# Antibody Fv design against a nucleotide pyrophosphohydrolase

Target, nucleotide pyrophosphohydrolase (residues unprefixed): MEQLINNIEQWSTERGLHEGSPIRQFDKLVEEFGELVKGQNKQDKEMIKDSVGDMFIVLTIMVQQIKKIMKIEDSDPLMQSAVIFSYILRDVELNTVDYILTLGELGDKLLVFTEERTDLVSLSYILTKITDLIALLDVTAHFNNTDIKTCVQQAYDEIKNRKGKIIDGKFIKEADL

Starting Fv (heavy chain H:, light chain L:, each numbered sequentially): VH: QVQLQQPGTDLVKPGASVKLSCKASGYTSNFHYFHWVKQRPGQGLEWIGNILVRKGYVNQNEKFKNKATLTVDKSSSTAYMHLSSLTSEDSAVYYCAIYQGLTSYWGQGTTLTVSS VL: DIVMTQSQKFMSTSVGDRVSVTCKASQNVEDKVAWYQQKPGQSPKALIYSVSFRLSGVPDRFTGSGSGTDFTLTISDVQSEDLTEYFCEQIYTKLSTFGGGTKLEIK

Here is the predicted structure of the unmutated complex.
């Protein structure tokens, strides 16, 4: 997992995604969660696995953006540490409401962090919610007969050679230019 | 910021039971565990177990299986540890802790004295 | 159970020295080791998680290293407030375990 996180962070840095806004990244996180729920409703295991991987990548980039705002060194293993703290929820059956509560609280704390206070207390709240989301993703992977690392590896393999540009703070695929 | 409140001391007789409490205040995750740790005088830290607040799931050191029972009152954010059949071996400081935000928050501990 | 062993219960040092506290796991625990400081009469305080991730507000003189089964907490330029007790903990499994502790004393 550590090397995979490093690869995602490098990929994001090369494309300037680490300089984006955590609030705009949150919008992308909510979009990917919608795809997760769609996969669950259709009982589409590949869509579920893809969404788990995509959400993790979105969270990894969000943590990079937070490190940049806080002036924390890029080499600081903040996302890796969040993964360490996330495993405590394994073997607990979870549902859409558990995700919605966590996403709502993350969004609220991100607004406080970006608009009001960029301090260690706000960071602690955000990291708590990111850790909770990683745990929810791991449980979702487990109940779909896989693990979060496999989901993230697949998602990274799909995007690692993707080309495009940053326009107005959003990554635009080369095909859409 | 999380703060954990524990009673400072409790004095009980051998063979009795006691219920230790730990109340969390401040912002806590919906998916956090209360951890319980024992420390006898002059000794190290011994992990007893934890309880997931939202769902009530317990993980516990087998050594304490017949000694300690962990519960939680979700509405008051209060964890409880019931210790039964007390002996002098149970005289210790009992800490509660929450791991959240990539750090841990600890109560000040309850000093339990089991004495005739 | 995973046994965490701190082979030295006591270590003598002086202010300004460099000291290393060691911890050995009975099996591979990857990088899932935390370090705690405990001053007399106080609750434990987390210093380092995931072997080397120093928590916010912890002085730079505290560094962690190791992997697998062998872990080290290093204190460079020891201060008088550092002359207290240190514990390692494995967080590799749900059933956490602590090392026996190492007390740093003035030489």

All structures and outcomes here are model predictions, untested by experiment.

## Round 1

With leucine in place of H:Phe31, threonine in place of L:Ser56 and leucine in place of L:Tyr92, predicted binding gets neither stronger nor weaker. In CDR-H1, H:Leu31 keeps the ring's contact with target Asp132 and trades Leu89 and Asp98 for Leu136. L:Leu92 gains a backbone hydrogen bond to Tyr87, while L:Thr56 stays uninvolved. The Fv repositions, gaining hydrogen bonds from H:Arg54 but losing those from H:Tyr27 and H:Asn30, so the changes may cancel. The starting design remains the parent sequence.

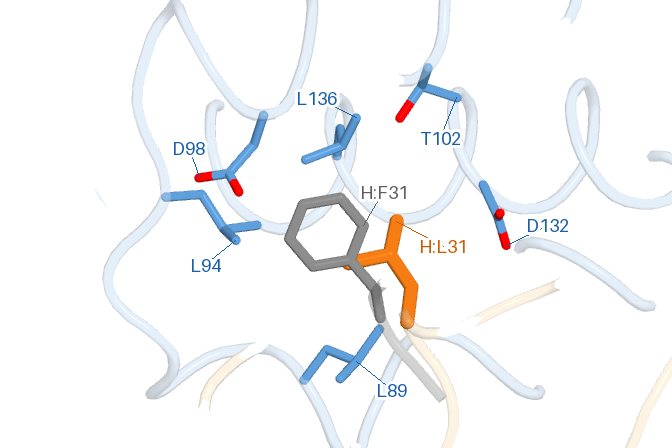
Leucine in place of H:Phe31 near Leu89, Asp132 and Leu136, with the old side chain gray, the new one orange and target residues blue. Throughout, dashed lines are the polar contacts of just the one model drawn; the description keeps to bonds found in a majority of the models.

## Round 2

The variant with methionine in place of L:Lys32 and leucine in place of L:Tyr49 is predicted to bind worse than the parent sequence. L:Met32 adds contact with Tyr87, and the framework leucine still meets Phe85, though a smaller side chain may cover that ring less well. Elsewhere, H:Tyr27 loses its hydrogen bond to Lys129, and contacts with Leu78 and Leu89 lapse. Neither swap is kept.

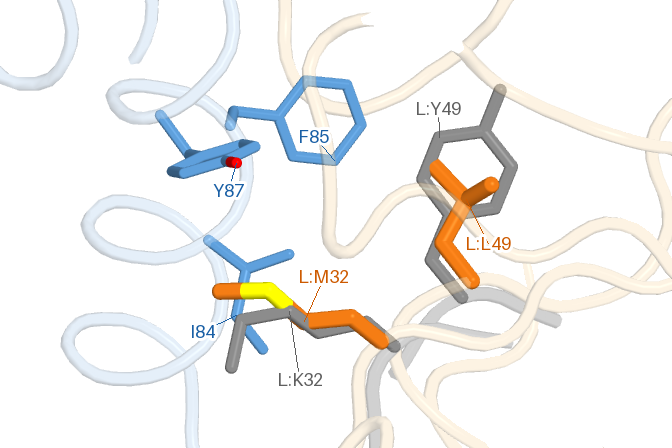
Methionine in place of L:Lys32 and leucine in place of L:Tyr49, beside Ile84, Phe85 and Tyr87.

## Round 3

Serine in place of H:Gln100 and arginine in place of L:Phe53 give modelled binding that is probably indistinguishable from the parent's. The CDR-L2 arginine still lies along Pro77 and Ser81, adds hydrogen bonds to both and reaches Gln80. Those gains may be offset in CDR-H3, where the short serine gives up Thr128 and H:Leu102 leaves Leu78 and Phe85. The parent sequence stands.

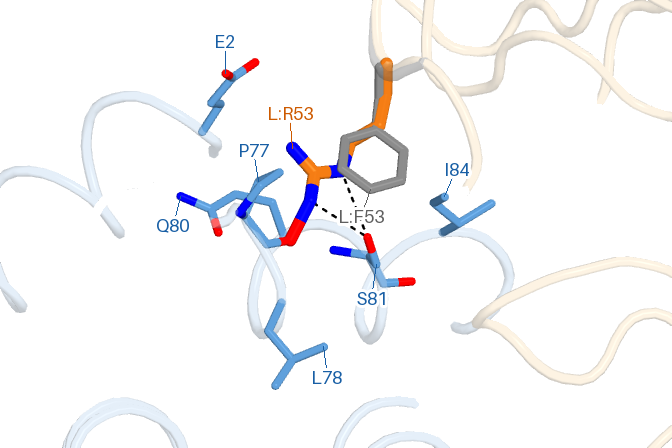
Arginine in place of L:Phe53 near Pro77, Gln80 and Ser81, with the old binder laid onto the new pose.

## Round 4

With aspartate in place of H:Ser29 and phenylalanine in place of H:Tyr57, the Fv is expected to bind more weakly than the parent sequence. The serine hydrogen-bonds to Asp132, whereas the aspartate loses that bond and puts a negative charge near Glu105, a plausible source of repulsion. H:Phe57 also lacks the tyrosine's contact with Val92, so either swap could contribute. Both are dropped.

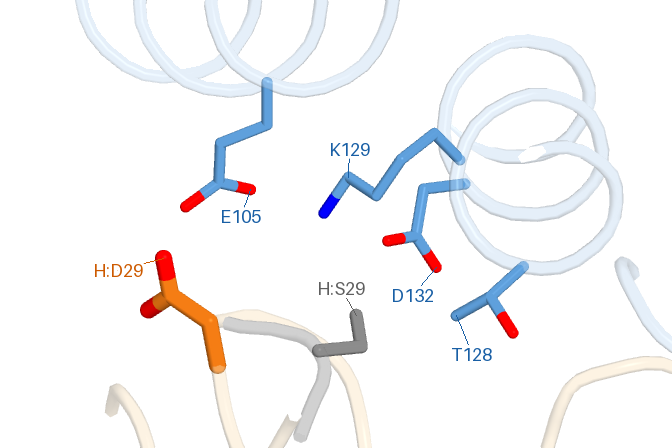
Aspartate in place of H:Ser29 near Glu105, Lys129 and Asp132.

## Round 5

The predicted effect of tyrosine in place of H:Phe31, lysine in place of H:Tyr57 and proline in place of H:Leu102 is much stronger binding. H:Tyr31 sits against Leu94, Asp98, Asp132 and Leu136 and hydrogen-bonds to Asp98. A ring with a hydroxyl seems well suited to this mix of greasy and acidic residues. In CDR-H2, H:Lys57 keeps the Val92 contact and adds a salt bridge to Asp91.

H:Pro102 exchanges the leucine's broad contact with Leu78, Ser81, Ala82, Phe85 and Leu127 for Asp76, so any benefit from it is not evident in the contacts. The swaps cannot be credited separately, and all three enter the parent sequence.

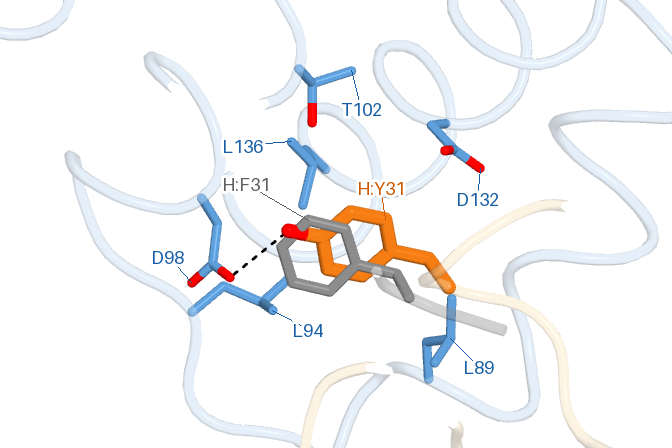
Tyrosine in place of H:Phe31 among Leu94, Asp98, Asp132 and Leu136.

## Round 6

Isoleucine in place of H:Tyr33 and valine in place of H:Arg54 make a worse predicted binder than the new parent sequence. H:Ile33 still touches Ile88 but loses Leu89 and the tyrosine's hydrogen bond to the Ile88 backbone. Valine, short and uncharged, cannot replace the arginine's salt bridge to Asp98. These losses appear to outweigh new hydrogen bonds from H:Asn30, and the parent is unchanged.

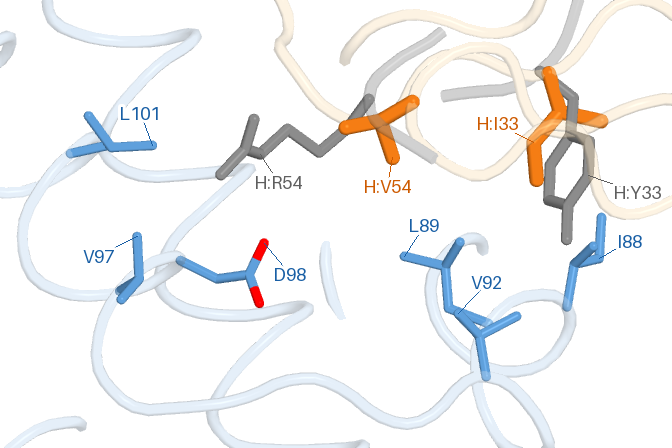
Isoleucine in place of H:Tyr33 and valine in place of H:Arg54, near Ile88, Leu89 and Asp98.

## Round 7

Glutamate in place of H:Ser29, serine in place of H:Tyr99 and leucine in place of L:Lys32 leave computed binding far looser. The model cannot place this variant reliably, so only the old contacts offer clues. In the parent, H:Ser29 hydrogen-bonds to Asp132, H:Tyr99 rests against Phe85 and L:Lys32 meets Tyr87. Another acid near Asp132 and the loss of a large ring are both plausible costs. None of the swaps carries forward.

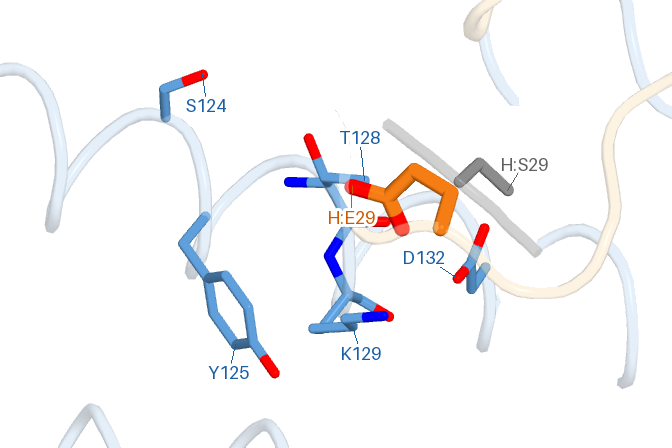
Glutamate in place of H:Ser29 near Lys129 and Asp132, with the variant laid onto the earlier design's pose.

## Round 8

The variant with arginine in place of H:Tyr31 and tyrosine in place of L:Phe53 is expected to bind much more weakly than the parent sequence. No dependable binding mode emerges. Arginine might seem a match for Asp98 and Asp132, but the site also includes Leu94 and Leu136, which may require a more hydrophobic partner. The added hydroxyl at L:53, where the parent's ring lies along Pro77, Gln80, Ser81 and Ile84, could also matter. Both swaps are discarded.

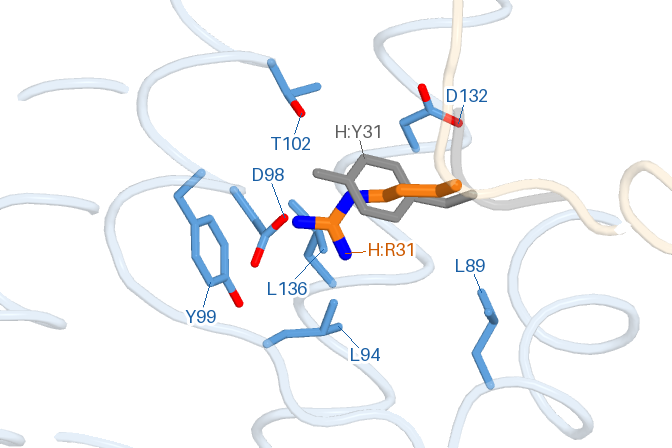
Arginine in place of H:Tyr31 near Leu94, Asp98, Asp132 and Leu136, with the variant laid onto the earlier design's pose.

## Round 9

With glutamate in place of H:Tyr31 and phenylalanine in place of L:Tyr92, predicted binding gets far weaker. Again the modelled complex is too uncertain to read. In the parent's arrangement, glutamate would face two aspartates and offer little to the neighboring leucines. L:Tyr92 makes a backbone hydrogen bond to Tyr87, whose fate here is unknown. The parent sequence stays.

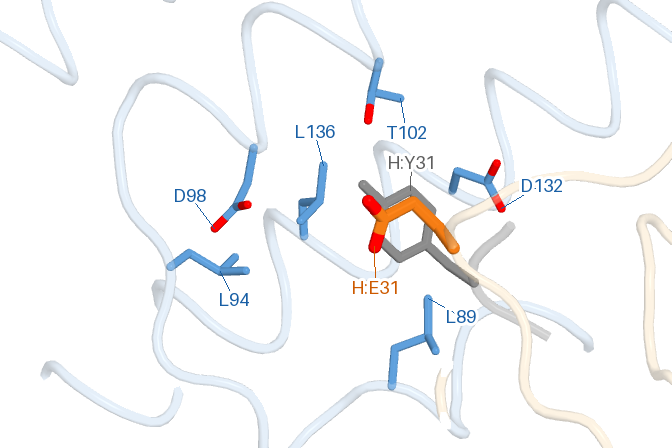
Glutamate in place of H:Tyr31 near Leu94, Asp98, Asp132 and Leu136.

## Round 10

Glycine in place of H:Tyr33 and phenylalanine in place of H:Leu52 yield a far worse predicted binder than the parent sequence. With no side chain, H:Gly33 gives up both the hydrogen bond and the packing at Ile88 and Leu89. H:Phe52 keeps Leu89 and Val92 and extends to Ile88, but covering the same hydrophobic patch from CDR-H2 does not appear to compensate. Neither swap is retained.

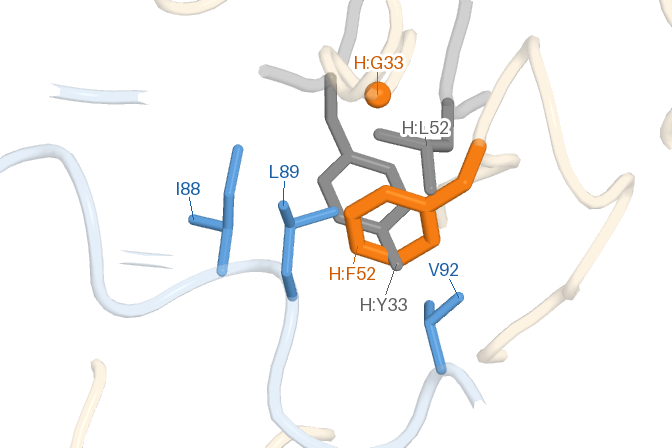
Glycine in place of H:Tyr33 and phenylalanine in place of H:Leu52, beside Ile88, Leu89 and Val92.

## Round 11

The variant with phenylalanine in place of H:Tyr33, leucine in place of H:Lys55 and phenylalanine in place of L:Tyr92 is modelled as far looser than the parent. H:Phe33 preserves the packing with Ile88 and Leu89 but has no hydroxyl for the hydrogen bond. H:Leu55 trades a salt bridge to Asp98 for contact with Val92, and L:Phe92 loses the backbone bond to Tyr87. The combined loss of polar interactions may explain the drop, and the swaps are set aside.

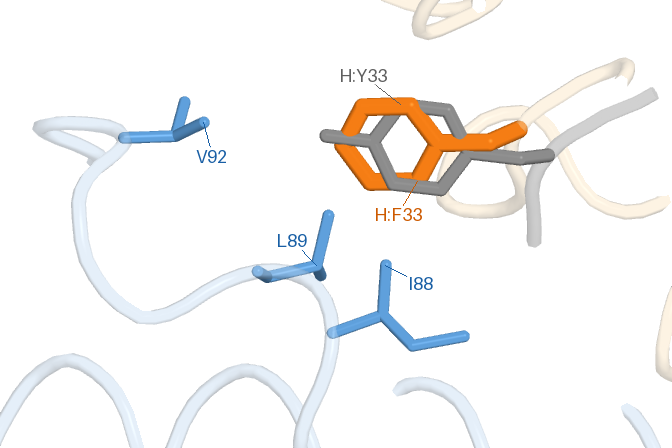
Phenylalanine in place of H:Tyr33 beside Ile88, Leu89 and Val92.

## Round 12

With proline in place of H:Gly101 and aspartate in place of L:Ser52, the Fv is expected to bind more strongly than the parent sequence. The glycine only grazes the target, whereas the proline ring nestles against Ser81, Ala82, Phe85 and Thr131, and neighboring H:Pro102 now reaches Leu78. Proline may both fill space against these helices and stiffen CDR-H3. L:52 has no lasting contact before or after, making proline the likelier contributor, though it is not tested alone. Both swaps join the parent sequence.

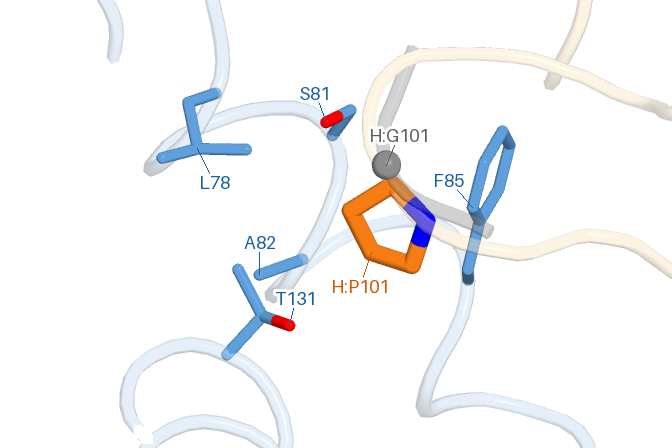
Proline in place of H:Gly101 near Ser81, Ala82, Phe85 and Thr131.

## Round 13

The predicted effect of leucine in place of H:Thr28 and valine in place of H:Tyr33 is weaker binding. H:28 stays peripheral, brushing Lys129 instead of Thr128. In the current parent, H:Tyr33 contacts Ile88 and Leu89 without its earlier hydrogen bond, and valine seems too short to reach either. Contacts from H:Tyr31 to Leu94, H:Leu52 to Val92 and H:Tyr99 to Phe85 also disappear. The parent is kept.

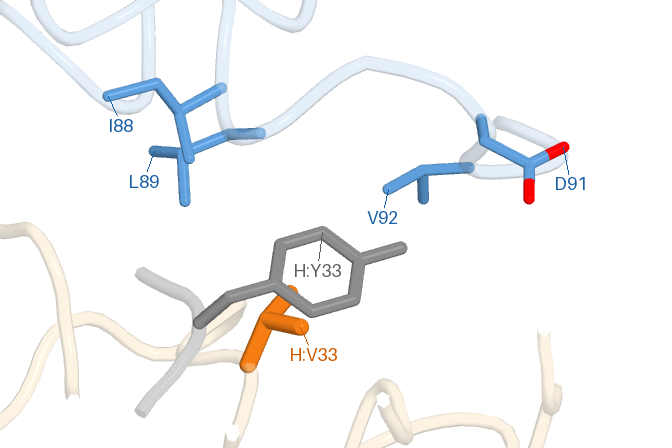
Valine in place of H:Tyr33 near Ile88, Leu89 and Val92.

## Round 14

Threonine in place of H:Asn30 and valine in place of H:His32 make a better predicted binder than the parent sequence. The contacts do not explain this. The old residues only skim the target around Lys129 and Asp132, the new ones make no persistent contact, and H:Lys55 loses its salt bridge to Asp98. An effect on the shape of CDR-H1 is conceivable. Both swaps become part of the parent sequence.

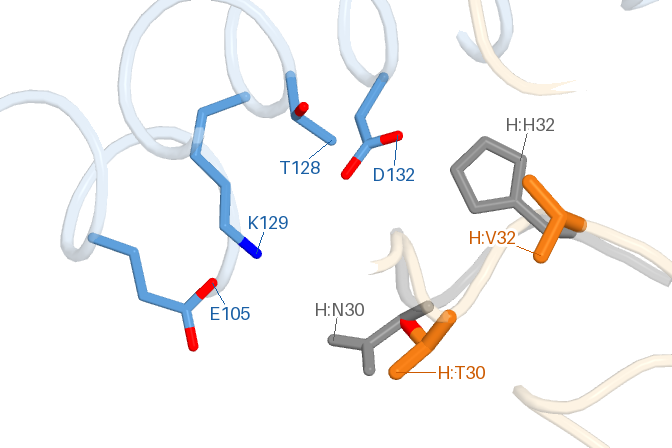
Threonine in place of H:Asn30 and valine in place of H:His32, near Glu105, Lys129 and Asp132.

## Round 15

Isoleucine in place of H:Tyr33, leucine in place of L:Tyr49 and methionine in place of L:Arg54 are predicted to loosen binding. H:Ile33 touches both Ile88 and Leu89, where this parent's tyrosine meets only Ile88, so lost contact at that position is not the explanation. The light chain may account for more: L:Leu49 keeps Phe85 but loses Ile84, L:Leu55 leaves Phe85, and L:Tyr92 loses its bond to Tyr87. L:Met54 gives up only a marginal contact with Pro77. The swaps are not adopted.

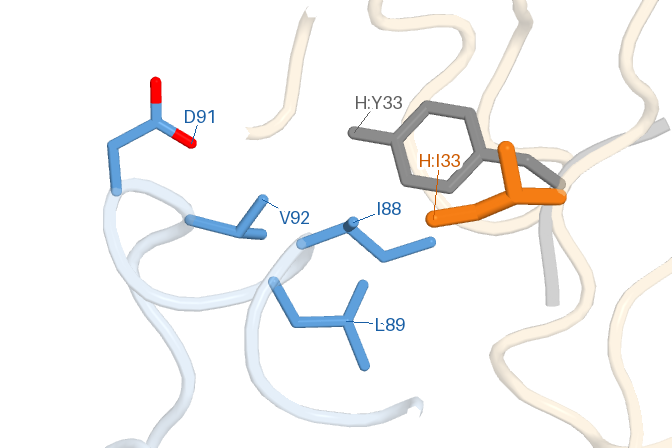
Isoleucine in place of H:Tyr33 near Ile88, Leu89 and Val92.

## Round 16

The variant with asparagine in place of H:Arg54 and threonine in place of H:Lys55 is expected to bind far more weakly than the parent sequence. The shorter, neutral side chains lose the arginine's salt bridge to Asp98 and the lysine's hydrogen bond to the Glu93 backbone. The Fv settles differently, with H:Tyr31 leaving Leu94 and H:Tyr33 leaving Ile88. This suggests that the long basic residues help anchor CDR-H2 at an acidic surface. The parent sequence holds.

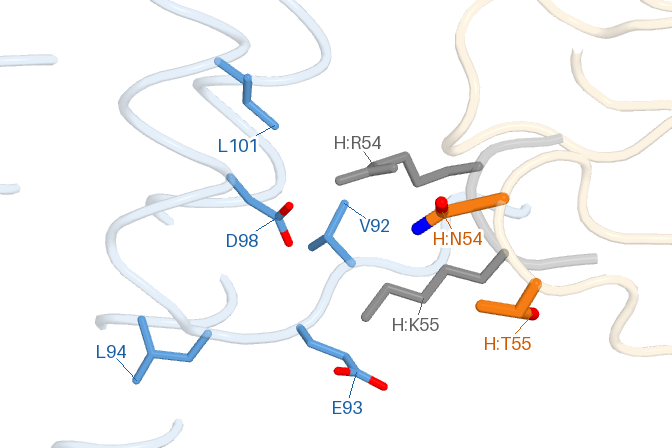
Asparagine in place of H:Arg54 and threonine in place of H:Lys55, near Glu93, Leu94 and Asp98.

## Round 17

With glutamate in place of H:Pro102 and tryptophan in place of L:Phe53, computed binding gets weaker. The charged glutamate, a poor partner for Leu78, loses the proline's contact there. Tryptophan keeps Pro77, Gln80 and Ile84 but misses Ser81 despite its size. Nearby, L:Leu55 leaves Phe85 and L:Ser56 loses a hydrogen bond to Asp76, hinting at a poorer fit for CDR-L2. Neither swap is taken up.

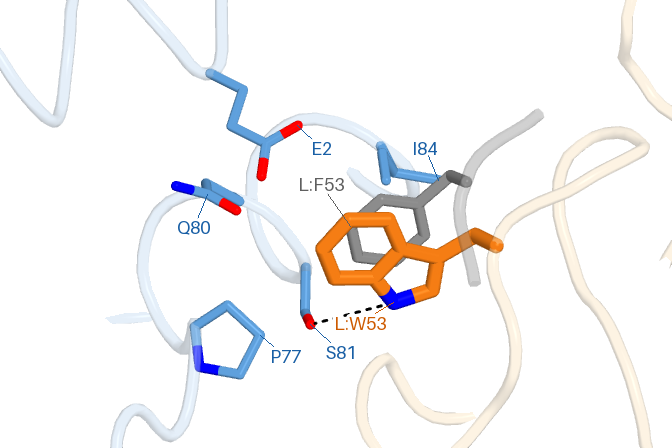
Tryptophan in place of L:Phe53 near Pro77, Gln80, Ser81 and Ile84.

## Final design

The best design is the parent sequence from round 14: VH: QVQLQQPGTDLVKPGASVKLSCKASGYTSTYVYFHWVKQRPGQGLEWIGNILVRKGKVNQNEKFKNKATLTVDKSSSTAYMHLSSLTSEDSAVYYCAIYQPPTSYWGQGTTLTVSS VL: DIVMTQSQKFMSTSVGDRVSVTCKASQNVEDKVAWYQQKPGQSPKALIYSVDFRLSGVPDRFTGSGSGTDFTLTISDVQSEDLTEYFCEQIYTKLSTFGGGTKLEIK

It carries H:Thr30, H:Tyr31, H:Val32, H:Lys57, H:Pro101, H:Pro102 and L:Asp52. It is predicted to bind far better than the starting Fv, with a confidently modelled interface.

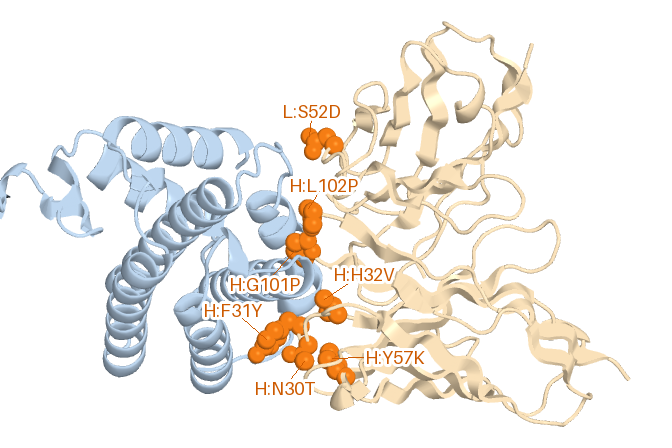
The whole final complex, with the target pale blue, the binder pale orange and side chains that differ from the start as orange spheres.

## What the target wants

Every round combines swaps, so preferences at single positions are inferences. Along the target's largely hydrophobic stretch from Pro77 to Leu89, the predictions favor compact prolines at H:101 and H:102, and aromatic rings at H:Tyr33 against Ile88, H:Tyr99 and L:Tyr49 against Phe85, and L:Phe53 against Pro77 and Ile84. H:Leu52 covers Leu89 and Val92.

At the acidic residues, they favor hydrogen-bond donors and long basic side chains: H:Tyr31 between Asp98 and the leucines, H:Ser29 at Asp132, H:Arg54 at Asp98, and H:Lys57 and L:Lys94 at Asp91. H:Tyr27, H:Lys55, L:Ser56 and L:Tyr92 supply further hydrogen bonds.

The predictions disfavor acids at H:29, either charge at H:31, short neutral residues at H:54 and leucine at L:49. Every variant that replaces H:Tyr33 also fares worse, even when its packing survives.